Target, an acylphosphatase from Verrucomicrobiota: MNRKELRIIYIGSVQGVGFRWTVKRLSCGYEVVGTIRNLPDGTVELVVQGKQSELEEFAQAIRDSGLGPHIRDEQISWSPIPQSSEEGWHEKCYKTFEIV

Starting binder, an antibody Fv: VH: EVQLVESGAEVKKPGASVKVSCKASGYTFTGNFMHWVRQAPGQRLEWMGWIRPRSGKPKYSQKFQDRVTITRDTSASTAYMELSSLRSEDTAIYYCARPDIDFVESGGEPTPTLNSYWGQGTLVTVSS VL: QSALTQPASVSGSPGQSITISCTGTSSFDLDENPVSWFQQHPGKAPKLMLYDTSKRPSGVSSRFSGSKSGNTASLTISGLQAEDEADYYCSSLDSDNEYVFGGGTKLTVL

Predicted starting complex, target first:
Amino acid sequence: MNRKELRIIYIGSVQGVGFRWTVKRLSCGYEVVGTIRNLPDGTVELVVQGKQSELEEFAQAIRDSGLGPHIRDEQISWSPIPQSSEEGWHEKCYKTFEIV
Amino acid sequence: EVQLVESGAEVKKPGASVKVSCKASGYTFTGNFMHWVRQAPGQRLEWMGWIRPRSGKPKYSQKFQDRVTITRDTSASTAYMELSSLRSEDTAIYYCARPDIDFVESGGEPTPTLNSYWGQGTLVTVSS
Amino acid sequence: QSALTQPASVSGSPGQSITISCTGTSSFDLDENPVSWFQQHPGKAPKLMLYDTSKRPSGVSSRFSGSKSGNTASLTISGLQAEDEADYYCSSLDSDNEYVFGGGTKLTVL
């Protein structure tokens, strides 16, 4: 299975601009699951899982949306989906895409 | 100004195929999905599928997946829907539609809003 | 059998408020899914009136409002006007992310 986890920290004028709603709306068109949330330092965290090509297209859709001008920088990290920790740490295996 | 202009009405025989085009203008074609929705006379709207214009990857309704092909030509800013093995039940108006997330600045805070743009509809009549 | 059930018709007089319901079947849970509403005049393409259950696109009158309670979504039109006479469709996403439309409700303004 060619599934990955993508984590992006969005830096910029990203809180209070409908960022999370927009990303959740966009996710409806992609085969992805995960979360999006505001962090206390004023950034927004995306954690999303799926096929690598889907995750890349989804991330590009976010940049190409009206959110793009609000994003000054992205801190991007890729991980394999944790497999043994999924059985013991099921909280990392998301079933849907949610705002948290 | 966002506009979606569809190709003209078609009359087809059972067993044939039809290809409807939807030319987009007034926005970046590759930035949003293009949907296809049909409506038989006096009936509800039926979603047929969408295409991501950037990658060309489509998603099809389970009902239509064996007969529908959705494509695009990015250089022409045009999406296409082709329905094969036509039956009389396929007589309908075929719409392209594009949801769009706009950001409206009102009261000093940007607020995203969803709009939906529709083509004028293409009547496809299937009769023997 | 539609996964989203609407009354076939509703009517009201100018100035009144009317409500159109949209109820998921036992296999379709509207409580967990956003609802959109479309207005369609005869011979015209549909127009998005509400999305995400209660939000209005820019340019849509505040006379149009929406709500959801349990497995039923509602479109309310206040201050009914002659031009509100149209067909109204609810829509949502199913668990496979396919778009589903209700059967439609014909609104007559008397």

H: and L: mark the heavy and light chains, each numbered sequentially; target residues have no prefix. The site spans the target's W21 to G29 helix, adjoining loops, and an acidic patch formed by E54, E57 and D64. CDR-H3 covers the W21 side, while CDR-H2 faces the acids.

All structures and binding outcomes here are computed predictions, not measurements. Each trial mutates the template, meaning the best design so far.

## Trial 1

Benchmarked against the template, H:R52->N + H:I101->V ranks lower for predicted binding. In the template, H:R52 pairs with E54 and E57, lies against Y30 and hydrogen-bonds to the G29 backbone, while H:I101 covers W21, T22, R25 and L26. The variant cannot be placed reliably; lost charge or lost reach could be responsible.

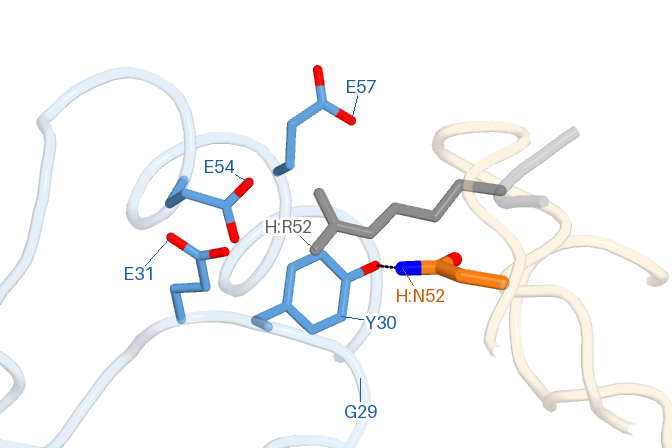
H:R52->N near G29, Y30, E54 and E57, with the old side chain gray, the new one orange and target residues blue. Each close-up shows one of several predicted models, with close polar atoms joined by dashes; only those that persist from model to model count as bonds in the text.

## Trial 2

With H:E109->L + H:P112->S, predicted binding goes down. In CDR-H3, H:E109 only grazes G16, whereas H:P112 rests against G18 and W21. Serine may loosen the loop, but the variant's placement is too uncertain to tell.

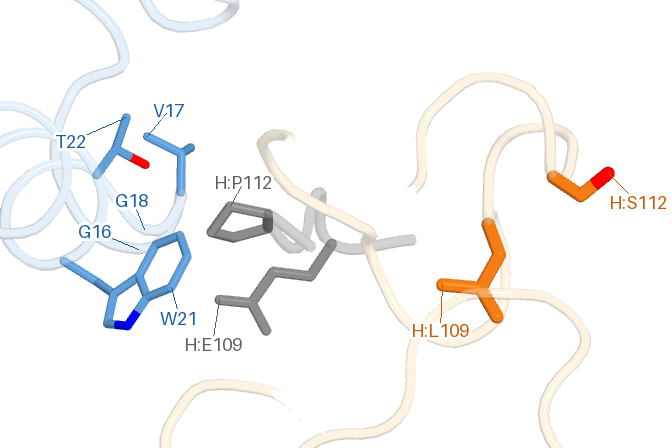
H:E109->L + H:P112->S near G16, G18 and W21, overlaid on the template's pose.

## Trial 3

Introducing H:G31->Y greatly raises predicted affinity. This CDR-H1 glycine has no lasting contact; tyrosine reaches D64, and the binder settles into a different position. The ring plausibly fills unused space at the edge of the site. This becomes the template.

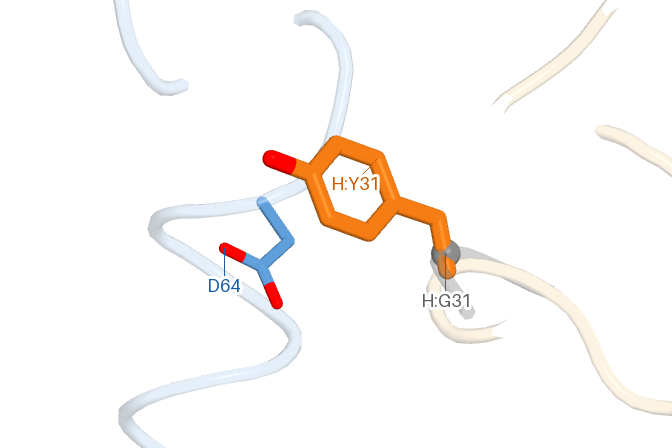
H:G31->Y beside D64.

## Trial 4

Against the template, H:F33->H + L:N33->D ranks higher for predicted binding. Histidine keeps phenylalanine's contacts with G29 and Y30 and adds a hydrogen bond to the G29 backbone. In CDR-L1, aspartate gives a previously unengaged position a salt bridge to K92, though L:L93 leaves C28. Either new polar interaction could help, and both mutations carry forward.

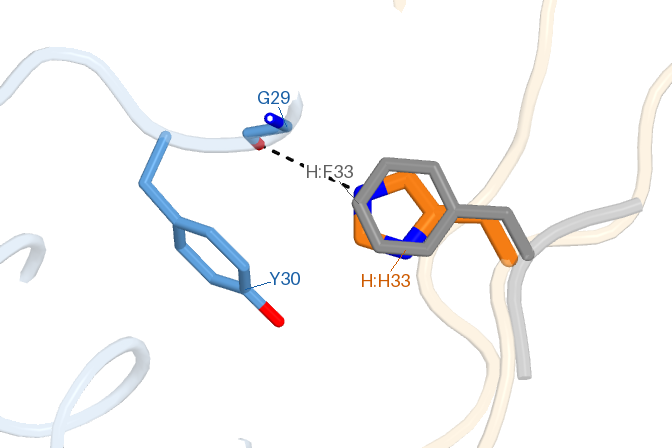
H:F33->H beside G29 and Y30.

## Trial 5

For H:Y31->K + H:R52->L, predicted binding drops sharply. The pair removes both the ring against D64 and the arginine bridging E54 and E57. No dependable arrangement emerges, so whether lysine can reach the acids remains unknown.

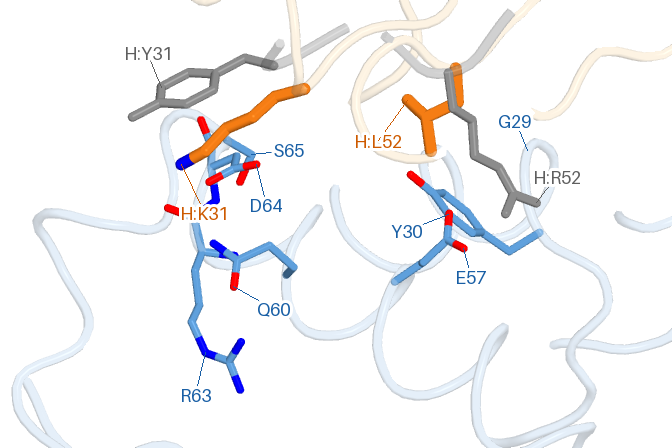
H:Y31->K + H:R52->L near G29, Y30, E57 and D64, overlaid on the template's pose.

## Trial 6

Introducing H:S55->I lowers predicted affinity. Serine hydrogen-bonds to E57; isoleucine merely touches it. H:R52 also loses E57, H:R54 switches from D64 to E57, and L:N97 releases the C93 backbone. A branched hydrocarbon seems to disrupt this polar network.

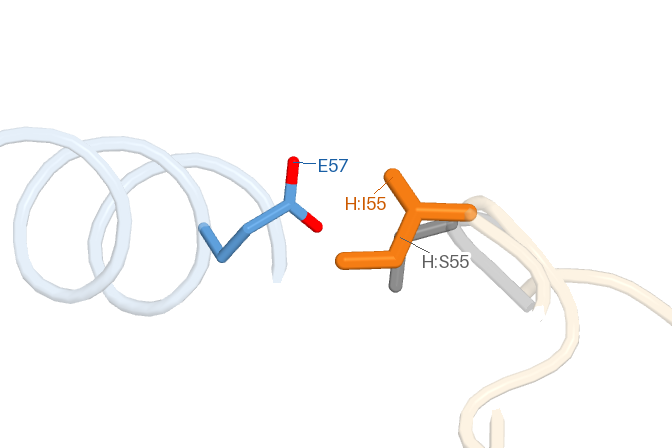
H:S55->I beside E57.

## Trial 7

Compared with the template, L:P34->W + L:D52->W ranks far lower for predicted binding. In the template, L:P34 touches Y94, and L:D52 in CDR-L2 forms a salt bridge with R25. The bulky indoles may crowd the interface, though no trustworthy structure is available to check.

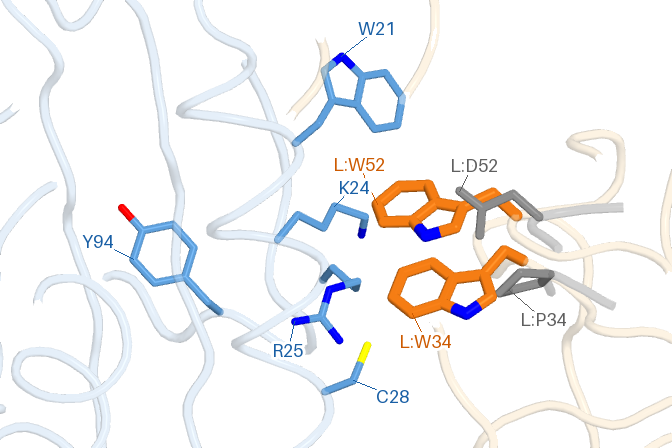
L:P34->W + L:D52->W near W21, R25 and Y94.

## Trial 8

With H:H33->S + H:R52->Q, predicted binding falls steeply. Both original residues hydrogen-bond to the G29 backbone and touch Y30. The replacements are polar but shorter, and glutamine cannot form salt bridges. The variant's position is unresolved, but polarity alone appears insufficient.

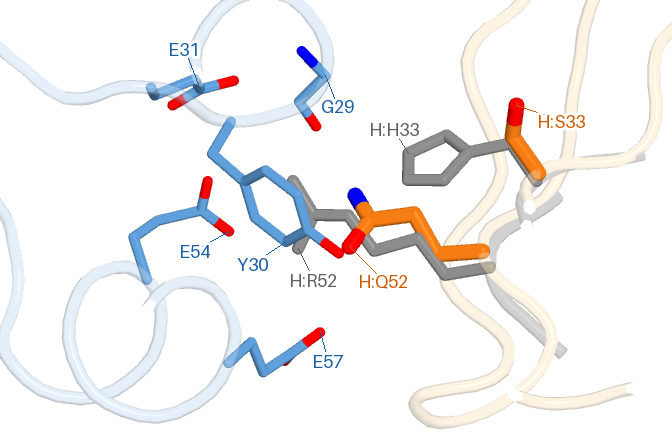
H:H33->S + H:R52->Q near G29, Y30, E54 and E57, overlaid on the template's pose.

## Trial 9

Introducing H:I101->M greatly lowers predicted affinity. Methionine keeps isoleucine's current contacts with T22, R25 and L26 and adds W21, while L:L93 regains C28. However, H:F103 loses T22 and L:D33 loses K92. The longer, flexible chain may fit less snugly than a compact, branched one.

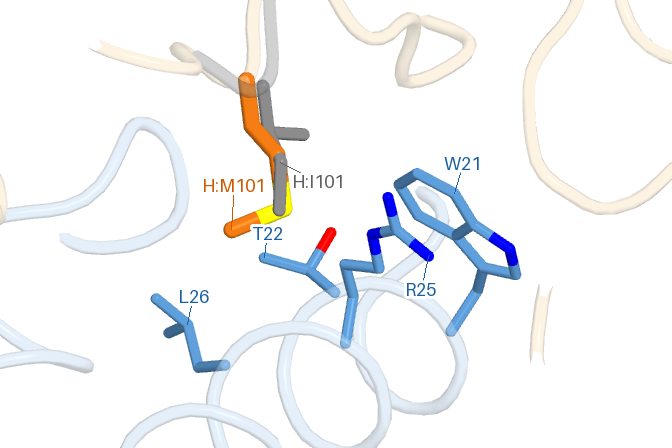
H:I101->M against W21, T22, R25 and L26.

## Trial 10

Benchmarked against the template, H:F103->L ranks far lower for predicted binding. Phenylalanine spans T22, G66 and L67, whereas leucine reaches only G66. The light chain also loses K92 and Y94. This patch apparently needs the breadth of a ring as well as hydrophobicity.

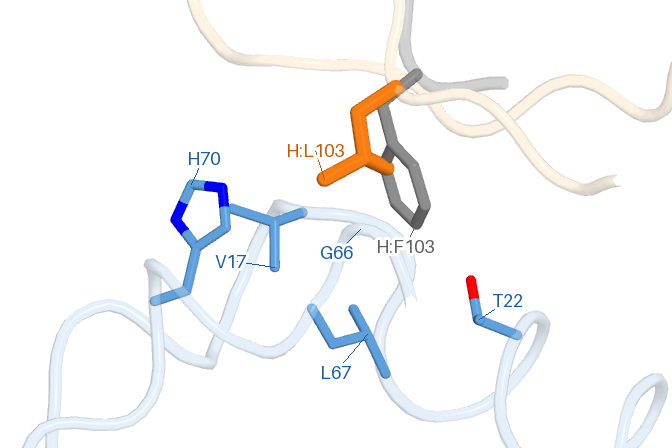
H:F103->L near T22, G66 and L67.

## Trial 11

With L:D52->W alone, predicted binding goes down sharply. Tryptophan trades the R25 salt bridge for contact with W21 and K24. L:K55 also meets W21, but the K92 and Y94 contacts disappear. A small acid seems better suited here, and this mutation could by itself account for the loss in trial 7.

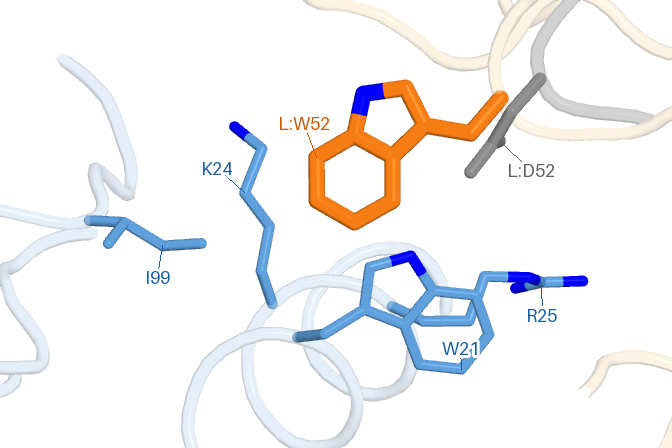
L:D52->W near W21, K24 and R25.

## Trial 12

Introducing H:D102->E + L:N97->K raises predicted affinity. Neither acid at H:102 engages the target consistently. In CDR-L3, lysine exchanges asparagine's contacts with E91, K92 and C93 for hydrogen bonds to the S27 and Y30 backbone, likely at carbonyls near the helix end. H:K59 gains a salt bridge to E31, and L:L93 returns to C28.

The contacts point toward lysine, but it is not tested alone. L:D33 and L:P34 lose K92 and Y94, so those contacts look dispensable. Both mutations join the template.

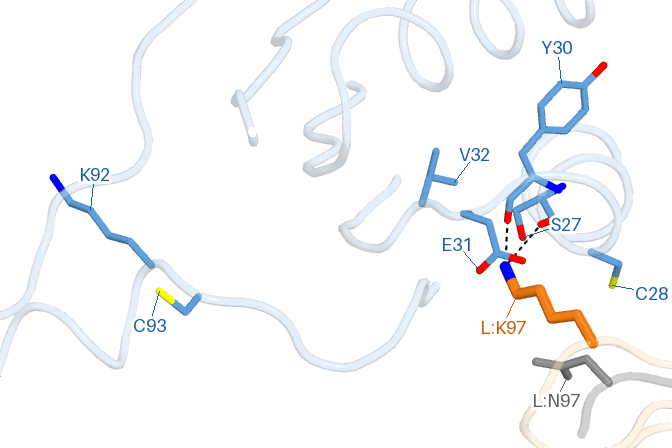
L:N97->K near S27, Y30, K92 and C93.

## Trial 13

Against the template, H:R52->K + H:R54->Q ranks far lower for predicted binding. Lysine keeps Y30, E54 and E57 but misses the G29 hydrogen bond, and glutamine gives up Q60 and D64. The binder moves, parting H:S55 from E57 and H:I101 from W21. Preserving the charge at H:52 does not rescue this pair.

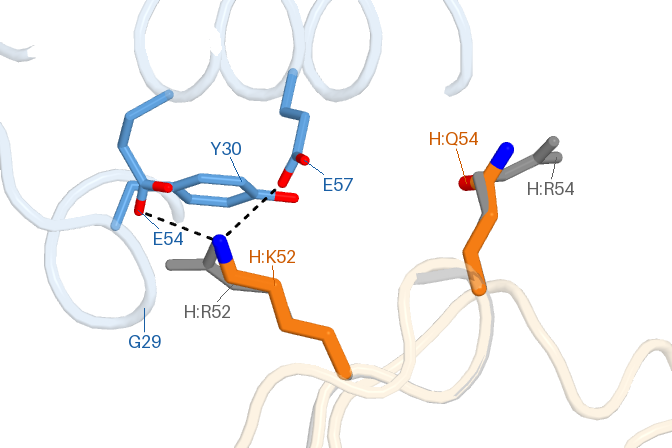
H:R52->K + H:R54->Q near G29, Y30, E54 and E57, with the template overlaid on the new pose.

## Trial 14

For H:T30->N + H:R52->L, predicted binding drops sharply. H:30 stays out of steady contact, while leucine touches only G29 and forfeits the salt bridges. As the binder repositions, H:R54 takes over the G29 hydrogen bond and Y30 contact, but H:H33 loses both and H:Y31 leaves D64. Arginine's removal is the likelier cause.

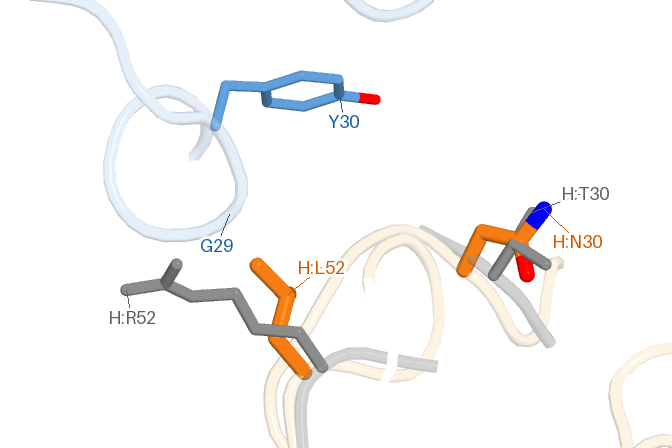
H:T30->N + H:R52->L near G29 and Y30, with the template overlaid on the new pose.

## Trial 15

Introducing H:F103->Y + H:P112->Y greatly lowers predicted affinity. H:Y103 hydrogen-bonds to H70 and the V17 backbone but abandons T22 and L67. H:Y112 swaps G18 for R25; L:D52 regains R25, and H:I101 loses W21. The new bonds apparently fail to offset the disturbed nonpolar fit.

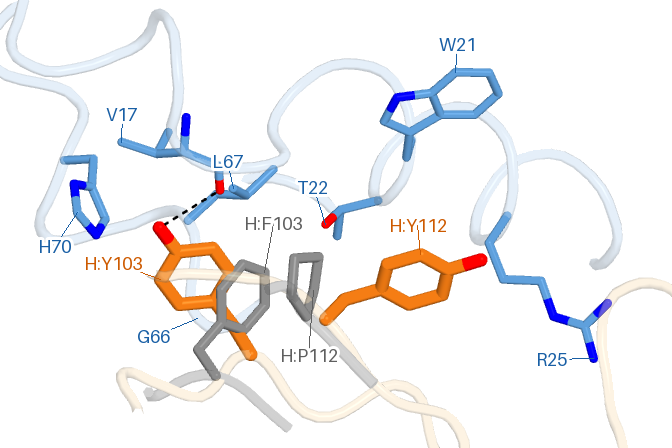
H:F103->Y + H:P112->Y near V17, W21, T22, R25, L67 and H70.

## Trial 16

Compared with the template, H:R54->Y + L:K97->Q ranks far lower for predicted binding. Tyrosine keeps Q60 but loses the D64 salt bridge, and glutamine drops the S27 and Y30 hydrogen bonds. Contacts with G29, E31 and C28 also lapse, despite gains at S65 and R25. Losing either positive charge could explain the result.

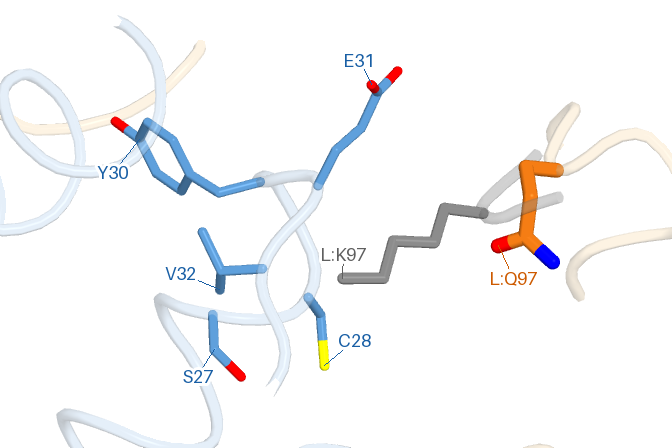
L:K97->Q near S27, Y30 and E31.

## Trial 17

With H:T30->S + L:L93->F, predicted binding goes down. H:30 remains unengaged, phenylalanine touches C28 as leucine does, and H:W50 loses G29. These small differences do not clearly explain the decline.

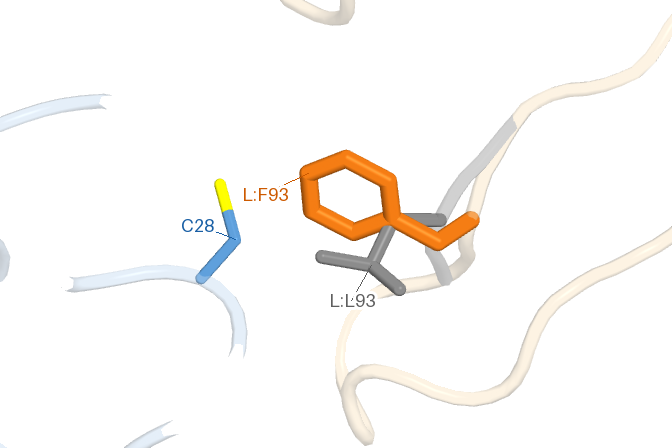
L:L93->F beside C28.

## The resulting design

The best design comes from trial 12 and is predicted to bind far better than the start, with a confidently modelled interface. It carries H:G31->Y + H:F33->H + H:D102->E + L:N33->D + L:N97->K.

Final sequence: VH: EVQLVESGAEVKKPGASVKVSCKASGYTFTYNHMHWVRQAPGQRLEWMGWIRPRSGKPKYSQKFQDRVTITRDTSASTAYMELSSLRSEDTAIYYCARPDIEFVESGGEPTPTLNSYWGQGTLVTVSS VL: QSALTQPASVSGSPGQSITISCTGTSSFDLDEDPVSWFQQHPGKAPKLMLYDTSKRPSGVSSRFSGSKSGNTASLTISGLQAEDEADYYCSSLDSDKEYVFGGGTKLTVL

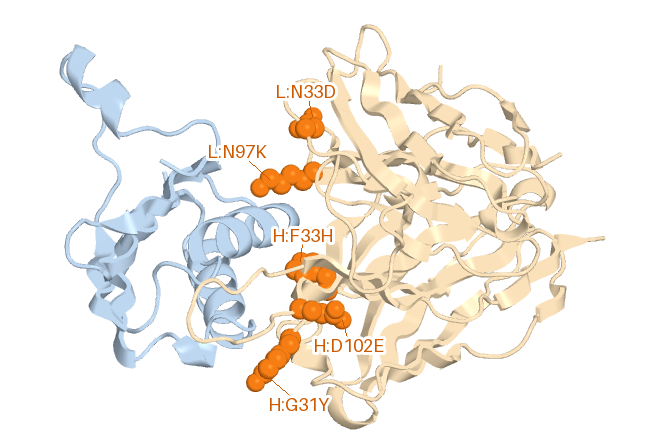
The final complex, with the target pale blue, the binder pale orange and the mutated side chains as orange spheres.

## What this target wants

At the acidic patch, the predictions favor arginines at H:52 and H:54, a small hydrogen-bonding serine at H:55, and tyrosine at H:31 against D64. Every variant lacking either arginine fares worse, although neither is changed alone.

Around the helix end, they favor backbone hydrogen-bond donors: histidine at H:33 and lysine at L:97, each gained alongside another mutation. Along the helix, they favor closely fitting nonpolar residues, namely isoleucine at H:101, phenylalanine at H:103 and probably proline at H:112, with a small acid at L:52 near W21 and R25.

The predictions argue against stripping positive charge from CDR-H2, putting a bulky nonpolar residue at H:55 or L:52, and resizing the CDR-H3 side chains that cover the helix, even when doing so adds contacts.